The starting design is a nanobody (VHH) of 121 residues against the sulfur carrier protein ThiS from Alteromonadaceae. It lays its CDR3 along a strand near the target's C-terminus, while CDR1, CDR2 and part of the framework meet a neighbouring loop and helix. All structures and changes in binding described here are computational predictions, not experimental observations.

Target sequence: MINIEFNGQAQSLDAELNIEQLLALHQQAPEGIAVVLNGNIVTRSEWASTKLADQAKVRVFRAIAGG

Starting design: QVQLQESGGGLVQAGGSLRLSCAASGRLSGIDHMGWFRQAPGKEREFVAAIKWSDGSPNYADSVKGRFTISRDNAKNTVYLQMNSLKPEDTAVYYCAALYADSEDDAELYWGQGTQVTVSS

Predicted starting complex, target first:
């Protein structure tokens, strides 16, 4: 078990999740978002190969549809 | 609410250079990153470069490393993208992007209207 932050909120996870799986867990469509891990942008092609470590800080920035 | 205005696009021959600018206005205190994405016709919008606003450190897509340089002017809330050694593959609409986060709001991604860059062979 690891403890991470997702958009500023603490969350406990299985230590084997990657960014793609984390986004799926939170029902995040991959279109129109940018992901920042520990202050660094992680591109969409890197999500599946980027595993989350304990204390990781993940921010997901979503485009504002319609406004 | 953040507004982004790009400028500097145009038509250039392969091997040439362009410099893009993006000025931010509105509620600027929550900017986390500012930078650039691009979208060629029929393709997904892809990351190009960004500056982390807290310390000014840059991040680049592999396809542009060594050719593009991102910089900022904090006093003007403006980011610049110096594009050197341009290739036809760099042809796209370039969008300024701001990753905005407030401790009380959801994390938000703002886009400009885009500026066309066309690189002819």
């Amino acid at each position: 078990m690891i403890n991470i932050e997702f958009n500023g909120q603490a969350q406990s996870l299985d230590a084997e999740l990657n960014i793609e799986q984390l986004l799926a867990l939170h029902q995040q469509a991959p279109e129109g978002i940018a992901v920042v891990l520990n202050g660094n942008i992680v591109t969409r092609s890197e999500w599946a190969s980027t595993k989350l470590a304990d204390q990781a800080k993940v921010r997901v920035f979503r485009a504002i549809a319609g406004g | 609410q953040v507004q982004l205005q790009e400028s500097g696009g145009g038509l250039v021959q392969a091997g040439g250079s362009l410099r893009l600018s993006c000025a931010a206005s509105g509620r600027l205190s929550g900017i986390d990153h500012m930078g650039w994405f691009r979208q060629a016709p029929g393709k997904e919008r892809e990351f190009v470069a960004a500056i982390k606003w807290s310390d000014g450190s840059p991040n680049y897509a592999d396809s542009v490393k060594g050719r593009f340089t991102i910089s900022r002017d904090n006093a003007k809330n403006t980011v610049y993208l110096q594009m050197n050694s341009l290739k036809p593959e760099d042809t796209a609409v370039y969008y300024c992007a701001a990753l905005y986060a407030d401790s009380e709001d959801d994390a938000e991604l703002y886009w400009g209207q885009g500026t066309q860059v066309t690189v002819s062979s």

Numbering runs sequentially along each chain, not by an antibody scheme. In CDR3, the binder's L99 and L109 cover a hydrophobic patch around the target's A34 and F61, and A107 and L109 form backbone hydrogen bonds with the target's R62. The binder's H33 and N59 hydrogen-bond to the backbone of the target loop at G39 and I41. From the framework, F47 rests on the target's I41 and T43, and E44 forms a salt bridge with the target's R44. Each mutant is compared with the baseline, the best design so far, which at first is the starting design.

The first mutant is K52L, in CDR2, where the lysine lies against the target's G39. The prediction: probably a neutral change. The leucine finds no lasting contact with the target, which suggests that the lysine's touch on the glycine is worth little. The baseline keeps K52.

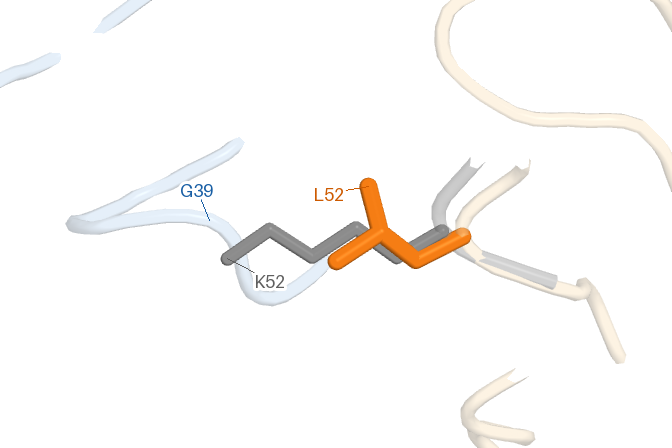
K52L beside the target's G39, with the old side chain in gray, the new one in orange and target residues in blue. Here and below, any dashes link polar atoms that lie close in one sampled model; the discussion ignores those that don't recur across predictions.

H33T replaces the CDR1 histidine that touches the target's V36 and I41 and hydrogen-bonds to the backbone of G39. This swap probably leaves the binder holding the target less tightly, according to the model. The mutant cannot be placed with confidence, so its contacts are unknown. Threonine is plausibly too short to reach the loop backbone or cover what the ring covers. H33 stays.

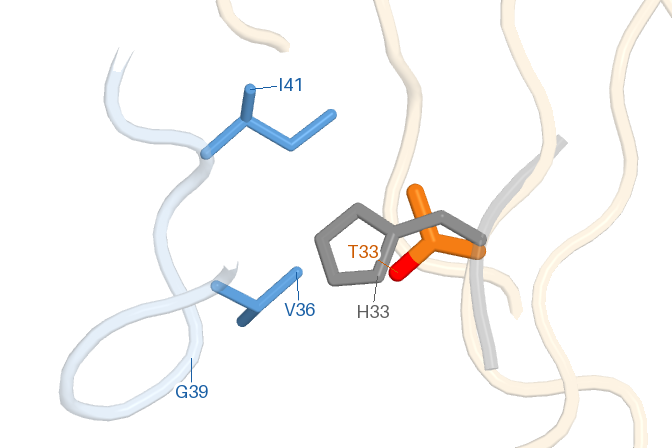
H33T laid onto the earlier design's pose, with the target's V36, G39 and I41.

L99I alters the CDR3 leucine that sits among the target's A34, I41 and F61. Predicted binding under this swap is impaired, and no reliable pose emerges. Isoleucine matches leucine in size and hydrophobicity but branches closer to the backbone, so the site appears sensitive to shape. L99 is retained.

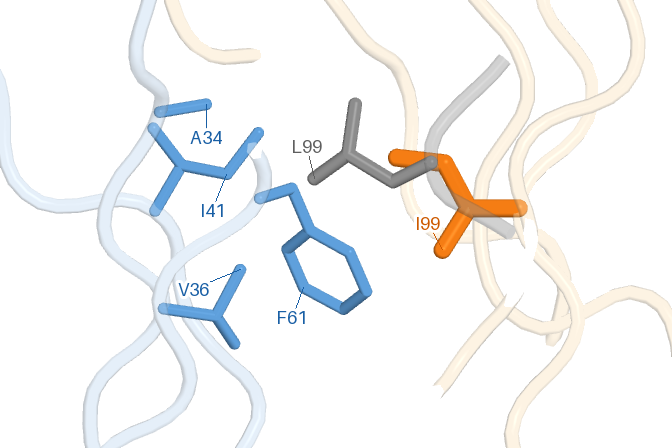
L99I with the target's A34, V36, I41 and F61.

Further along CDR3, E108M changes a glutamate that leans on the target's I64. The computed verdict: probably no real difference. Methionine leans on the same isoleucine. A hydrophobic side chain might seem the better partner, but this contact apparently gains nothing from one, and the baseline keeps E108.

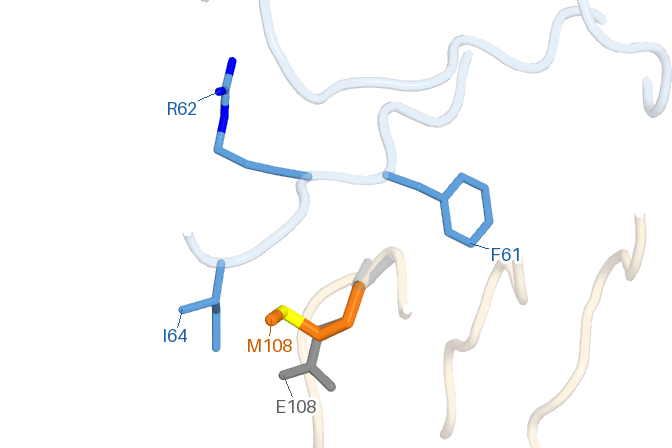
E108M with the target's F61, R62 and I64.

A107R lengthens a CDR3 alanine that touches the target's F61 and pairs, backbone to backbone, with R62. The model has this mutant binding far more tightly. The arginine keeps those contacts, stretches across the target's N7 and V60, and hydrogen-bonds to N7 and to the backbone of V60. Elsewhere, the binder's D32 gains a salt bridge with the target's R59, E44 settles against the target's R44, and F47 gains a backbone hydrogen bond to T43. The long side chain probably fills space that alanine leaves empty and helps seat the whole binder. A107R enters the baseline.

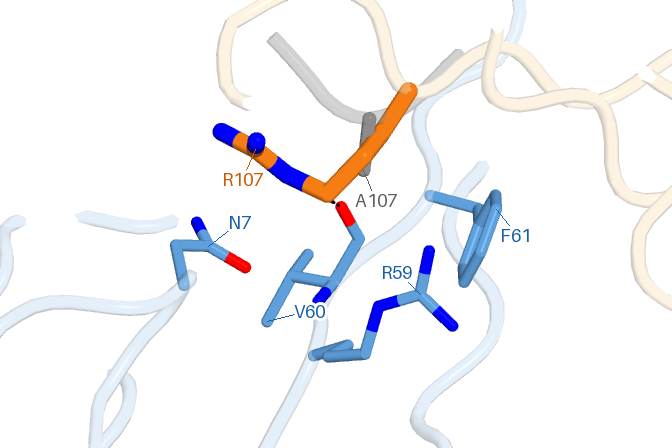
A107R with the target's N7, R59, V60 and F61.

E108D shortens the glutamate resting on the target's I64 while keeping its charge. Binding is predicted to be severely impaired, and the model finds no convincing placement. Aspartate brings the charge nearer a stretch of backbone that pairs with the target, which could be disruptive, but without a pose that is only a guess. E108 remains.

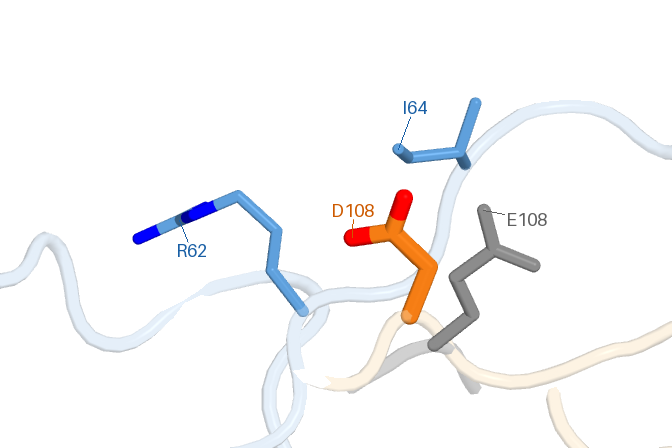
E108D with the target's R62 and I64.

R107L replaces the new arginine, which contacts the target's N7, V60 and F61 and makes side-chain hydrogen bonds there. The prediction: probably neutral. Leucine gives up those hydrogen bonds but keeps the backbone pairing with R62 and covers the target's N7, R59, V60 and F61. The binder's E104 also picks up a contact with the target's G8 and a salt bridge with R59. The advantage over alanine therefore seems to lie more in covering this surface than in positive charge, though the E104 contacts may be compensating. R107 stays.

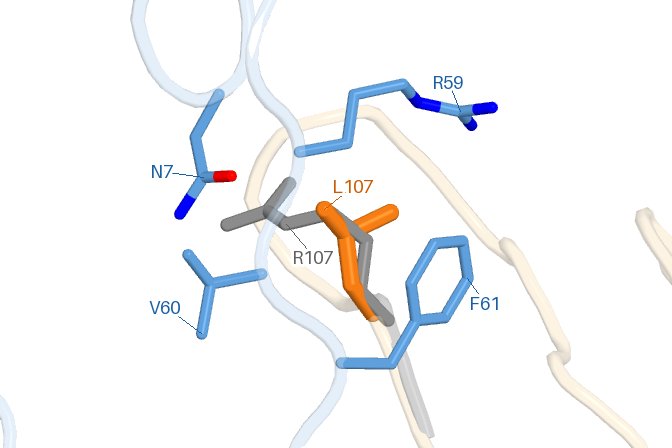
R107L with the target's N7, R59, V60 and F61.

L99G removes the side chain that lies among the target's A34, I41 and F61. The modelled binder probably holds the target far less tightly, and its position is uncertain. Glycine would leave the hydrophobic patch uncovered and could also loosen CDR3. The swap is dropped.

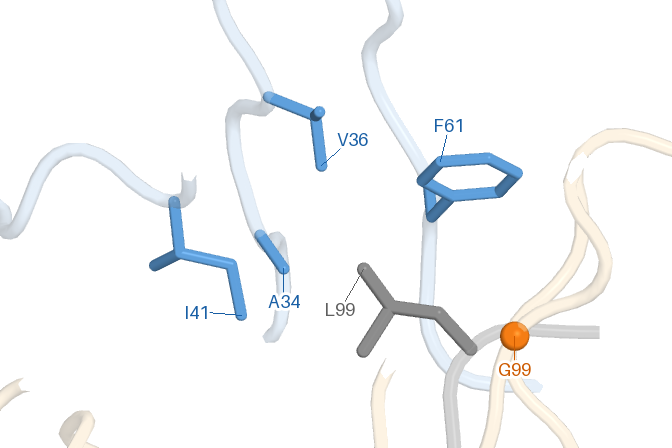
L99G with the target's A34, V36, I41 and F61.

In CDR2, N59Y replaces an asparagine that touches the target's N40 and hydrogen-bonds to the backbone of I41. Computed binding is heavily impaired. Tyrosine contacts N40 and hydrogen-bonds to it, but the bond to I41 is gone, as are those from the binder's F47 to T43 and from R107 to V60. The bulky ring probably cannot meet the loop backbone as an amide does, and may shift the binder slightly. The baseline keeps its asparagine.

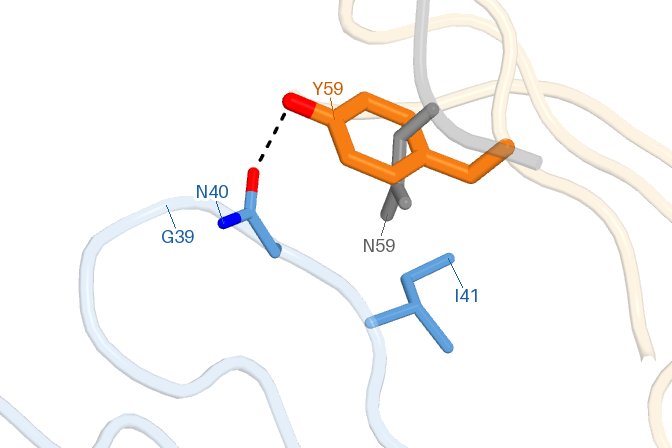
N59Y with the target's G39, N40 and I41.

E104D shortens a CDR3 glutamate that only grazes the target's N7 and G8. The modelled result: probably little change. Aspartate has no persistent contact with the target, and with so little there to lose, the position looks peripheral in this baseline. E104 is kept.

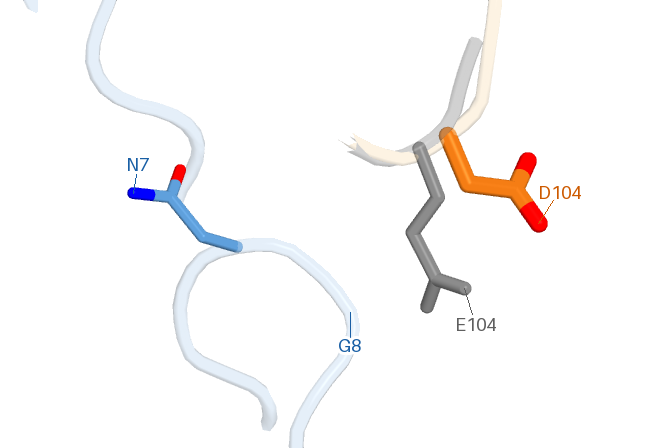
E104D with the target's N7 and G8.

L99V puts a smaller hydrophobic residue in place of the leucine contacting the target's A34, I41 and F61. This mutant is expected to bind far less tightly, and it yields no trustworthy pose. Valine branches early, like isoleucine, and is shorter as well, so it probably falls short of the surface that leucine fills. It is not carried forward.

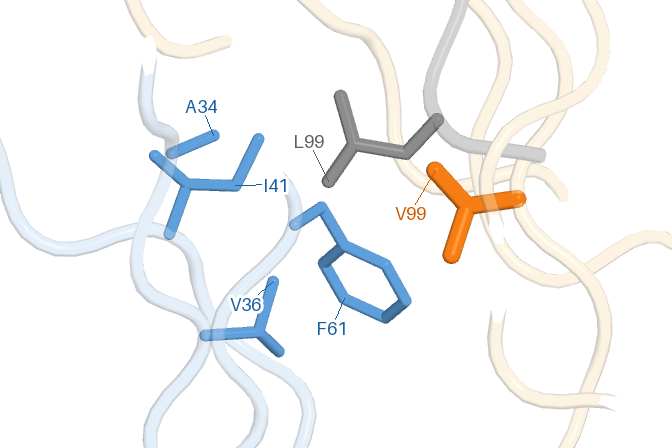
L99V with the target's A34, V36, I41 and F61.

L99N sets a polar amide at the same spot, where leucine meets the target's A34, I41 and F61. Predicted binding is greatly impaired, again with no dependable placement. Asparagine branches where leucine does, but burying its polar groups against hydrophobic side chains is likely to be costly. Taken together, the swaps here suggest a need for both leucine's shape and its hydrophobicity. L99 stays.

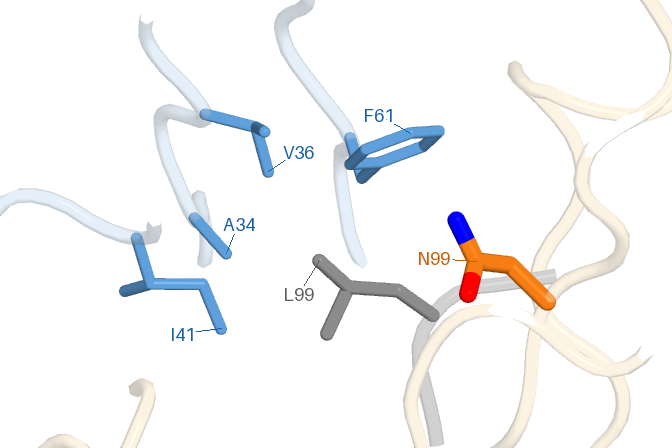
L99N with the target's A34, V36, I41 and F61.

K52Y puts an aromatic ring in place of the CDR2 lysine beside the target's G39. The prediction: probably much the same binding. Tyrosine only brushes the target's R59, while the binder's R107 loses its hydrogen bond to V60 and L109 its contact with A34. These look like minor adjustments around a position that contributes little. K52 remains.

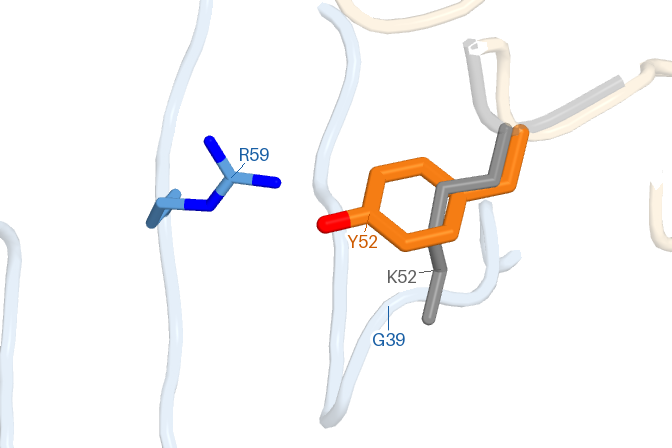
K52Y with the target's G39 and R59.

N59Q adds a methylene to the CDR2 asparagine that touches the target's N40 and bonds to the backbone of I41. By the model's estimate, the binder probably holds the target more tightly. Glutamine preserves both interactions and also lies against I41, although the binder's R107 loses its hydrogen bond to V60. Unlike tyrosine, it seems to add contact while still presenting an amide to the loop backbone. N59Q joins A107R in the baseline.

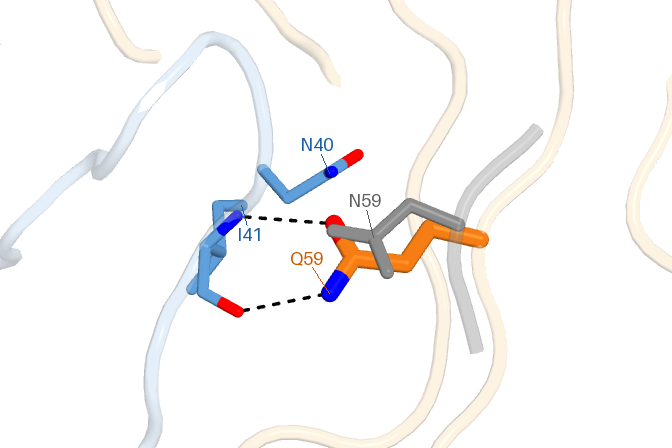
N59Q with the target's N40 and I41.

K52H tries histidine for the lysine that lies against the target's G39. Computed binding is preserved. The histidine makes no stable contact, and with leucine and tyrosine equally neutral, neither the charge nor the length of the lysine appears important. The baseline is unchanged.

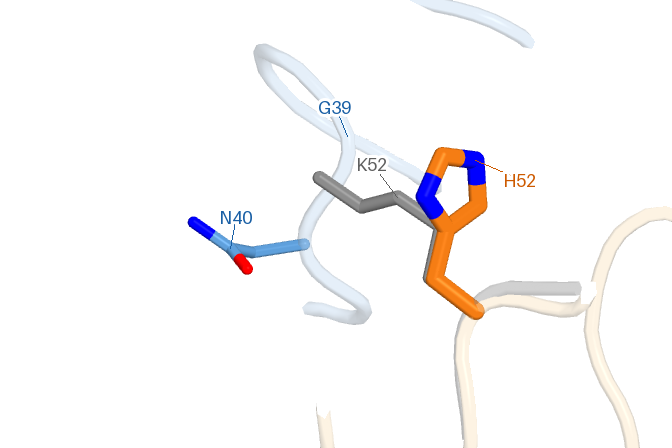
K52H with the target's G39 and N40.

L109H changes the CDR3 leucine that nestles among the target's I33, A34, F61, R62 and A63 and pairs with the backbone of R62. The prediction: probably a far weaker binder. Histidine makes backbone hydrogen bonds with R62 and now I64, but of the hydrophobic contacts only F61 survives. The binder also loses the close fit of E44 against the target's R44, and the hydrogen bonds from F47 to T43 and from R107 to N7. A flat, polar ring probably fits this hollow poorly and unsettles the rest of the interface. L109 is retained.

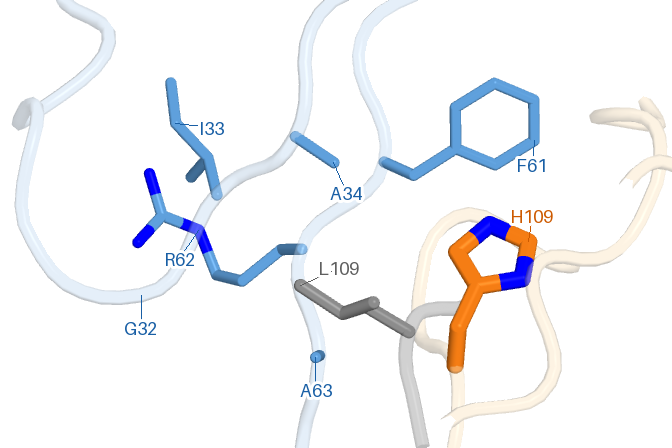
L109H with the target's G32, I33, A34, F61, R62 and A63.

A101Q extends a CDR3 alanine that touches the target's F61. The model suggests that this leaves the binder holding the target more tightly. Glutamine stays against F61 and reaches a hydrogen bond with the target's R59, which the binder's R107 now contacts too. The likely benefit is a polar partner for that arginine at no cost to the hydrophobic contact. A101Q is added to the baseline.

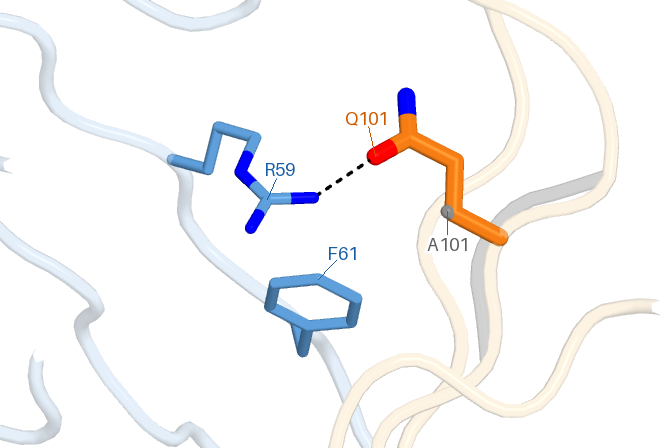
A101Q with the target's R59 and F61.

L109Y enlarges the leucine seated among the target's I33, A34, F61, R62 and A63. Binding is predicted to be strongly impaired. Tyrosine keeps most of those contacts and makes backbone bonds with R62 and I64. The binder's R107 regains its bond to V60, and its D62 no longer sits near the like-charged E46 of the target. As with histidine, however, E44 loses its close fit against the target's R44 and F47 its bond to T43. The local contacts do not explain so large a drop, but either ring may tilt the framework away from the target. L109 stays.

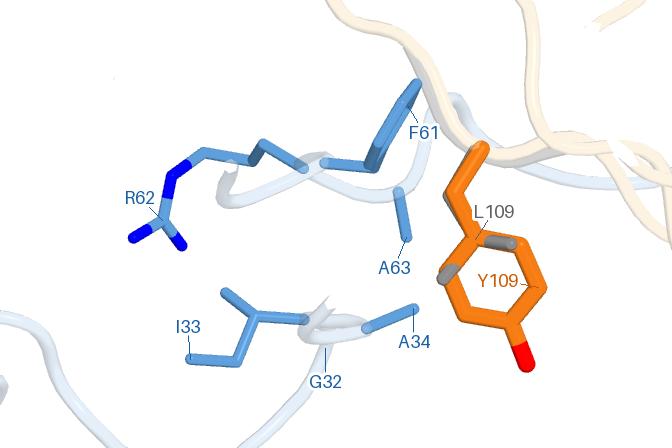
L109Y with the target's G32, I33, A34, F61, R62 and A63.

E108D is tried again, now on the baseline carrying N59Q and A101Q, where the glutamate still rests on the target's I64. The computed outcome: probably a neutral change. Aspartate keeps the contact with I64. The contacts do not explain the contrast with the earlier severe loss; the glutamines may steady the complex, or that prediction may have been fragile. The baseline keeps E108.

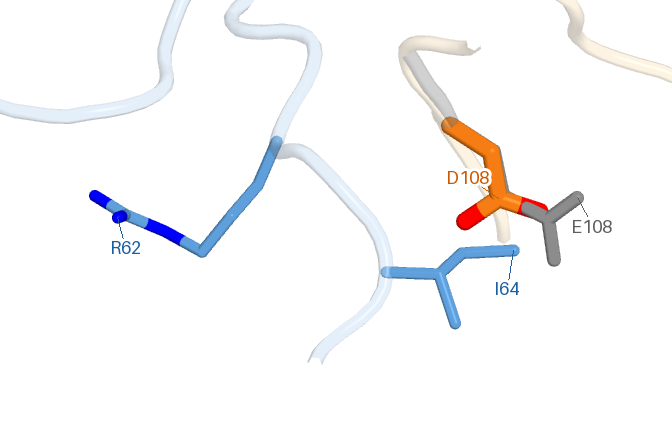
E108D with the target's R62 and I64.

The best design overall carries A107R, N59Q and A101Q. It is predicted to bind far better than the starting design, and its interface is modelled with confidence.

Final design: QVQLQESGGGLVQAGGSLRLSCAASGRLSGIDHMGWFRQAPGKEREFVAAIKWSDGSPQYADSVKGRFTISRDNAKNTVYLQMNSLKPEDTAVYYCAALYQDSEDDRELYWGQGTQVTVSS

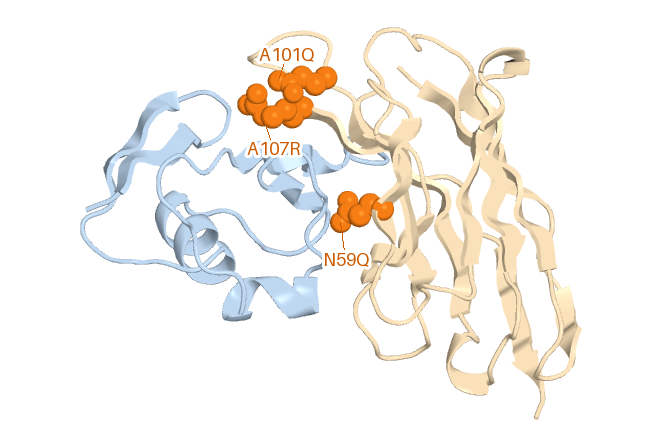
The whole final complex, with the target in pale blue, the binder in pale orange and the side chains that differ from the start as orange spheres.

The predictions favor a binder that covers the target's hydrophobic patch at I33, A34, I41 and F61 with leucines at positions 99 and 109, and pairs its CDR3 backbone with the target's R62. Beside that core, they favor side chains with more reach: a large residue at binder position 107, arginine or leucine, to cover the target's N7 and V60, and glutamine at 101 to meet the target's R59. At the target's G39 to I41 loop, they favor histidine at binder position 33 and glutamine at 59, both hydrogen-bonding to backbone. The binder's D32, E44 and F47 also contribute contacts, though their importance is untested.

The predictions argue against smaller, polar or early-branching residues at binder position 99, rings at 109, tyrosine at 59 and threonine at 33. Positions 52 and 104 tolerate the swaps tried without any predicted gain. Position 108 accepts methionine, but aspartate there is tolerated in only one of the baselines tested, so glutamate is the safer choice.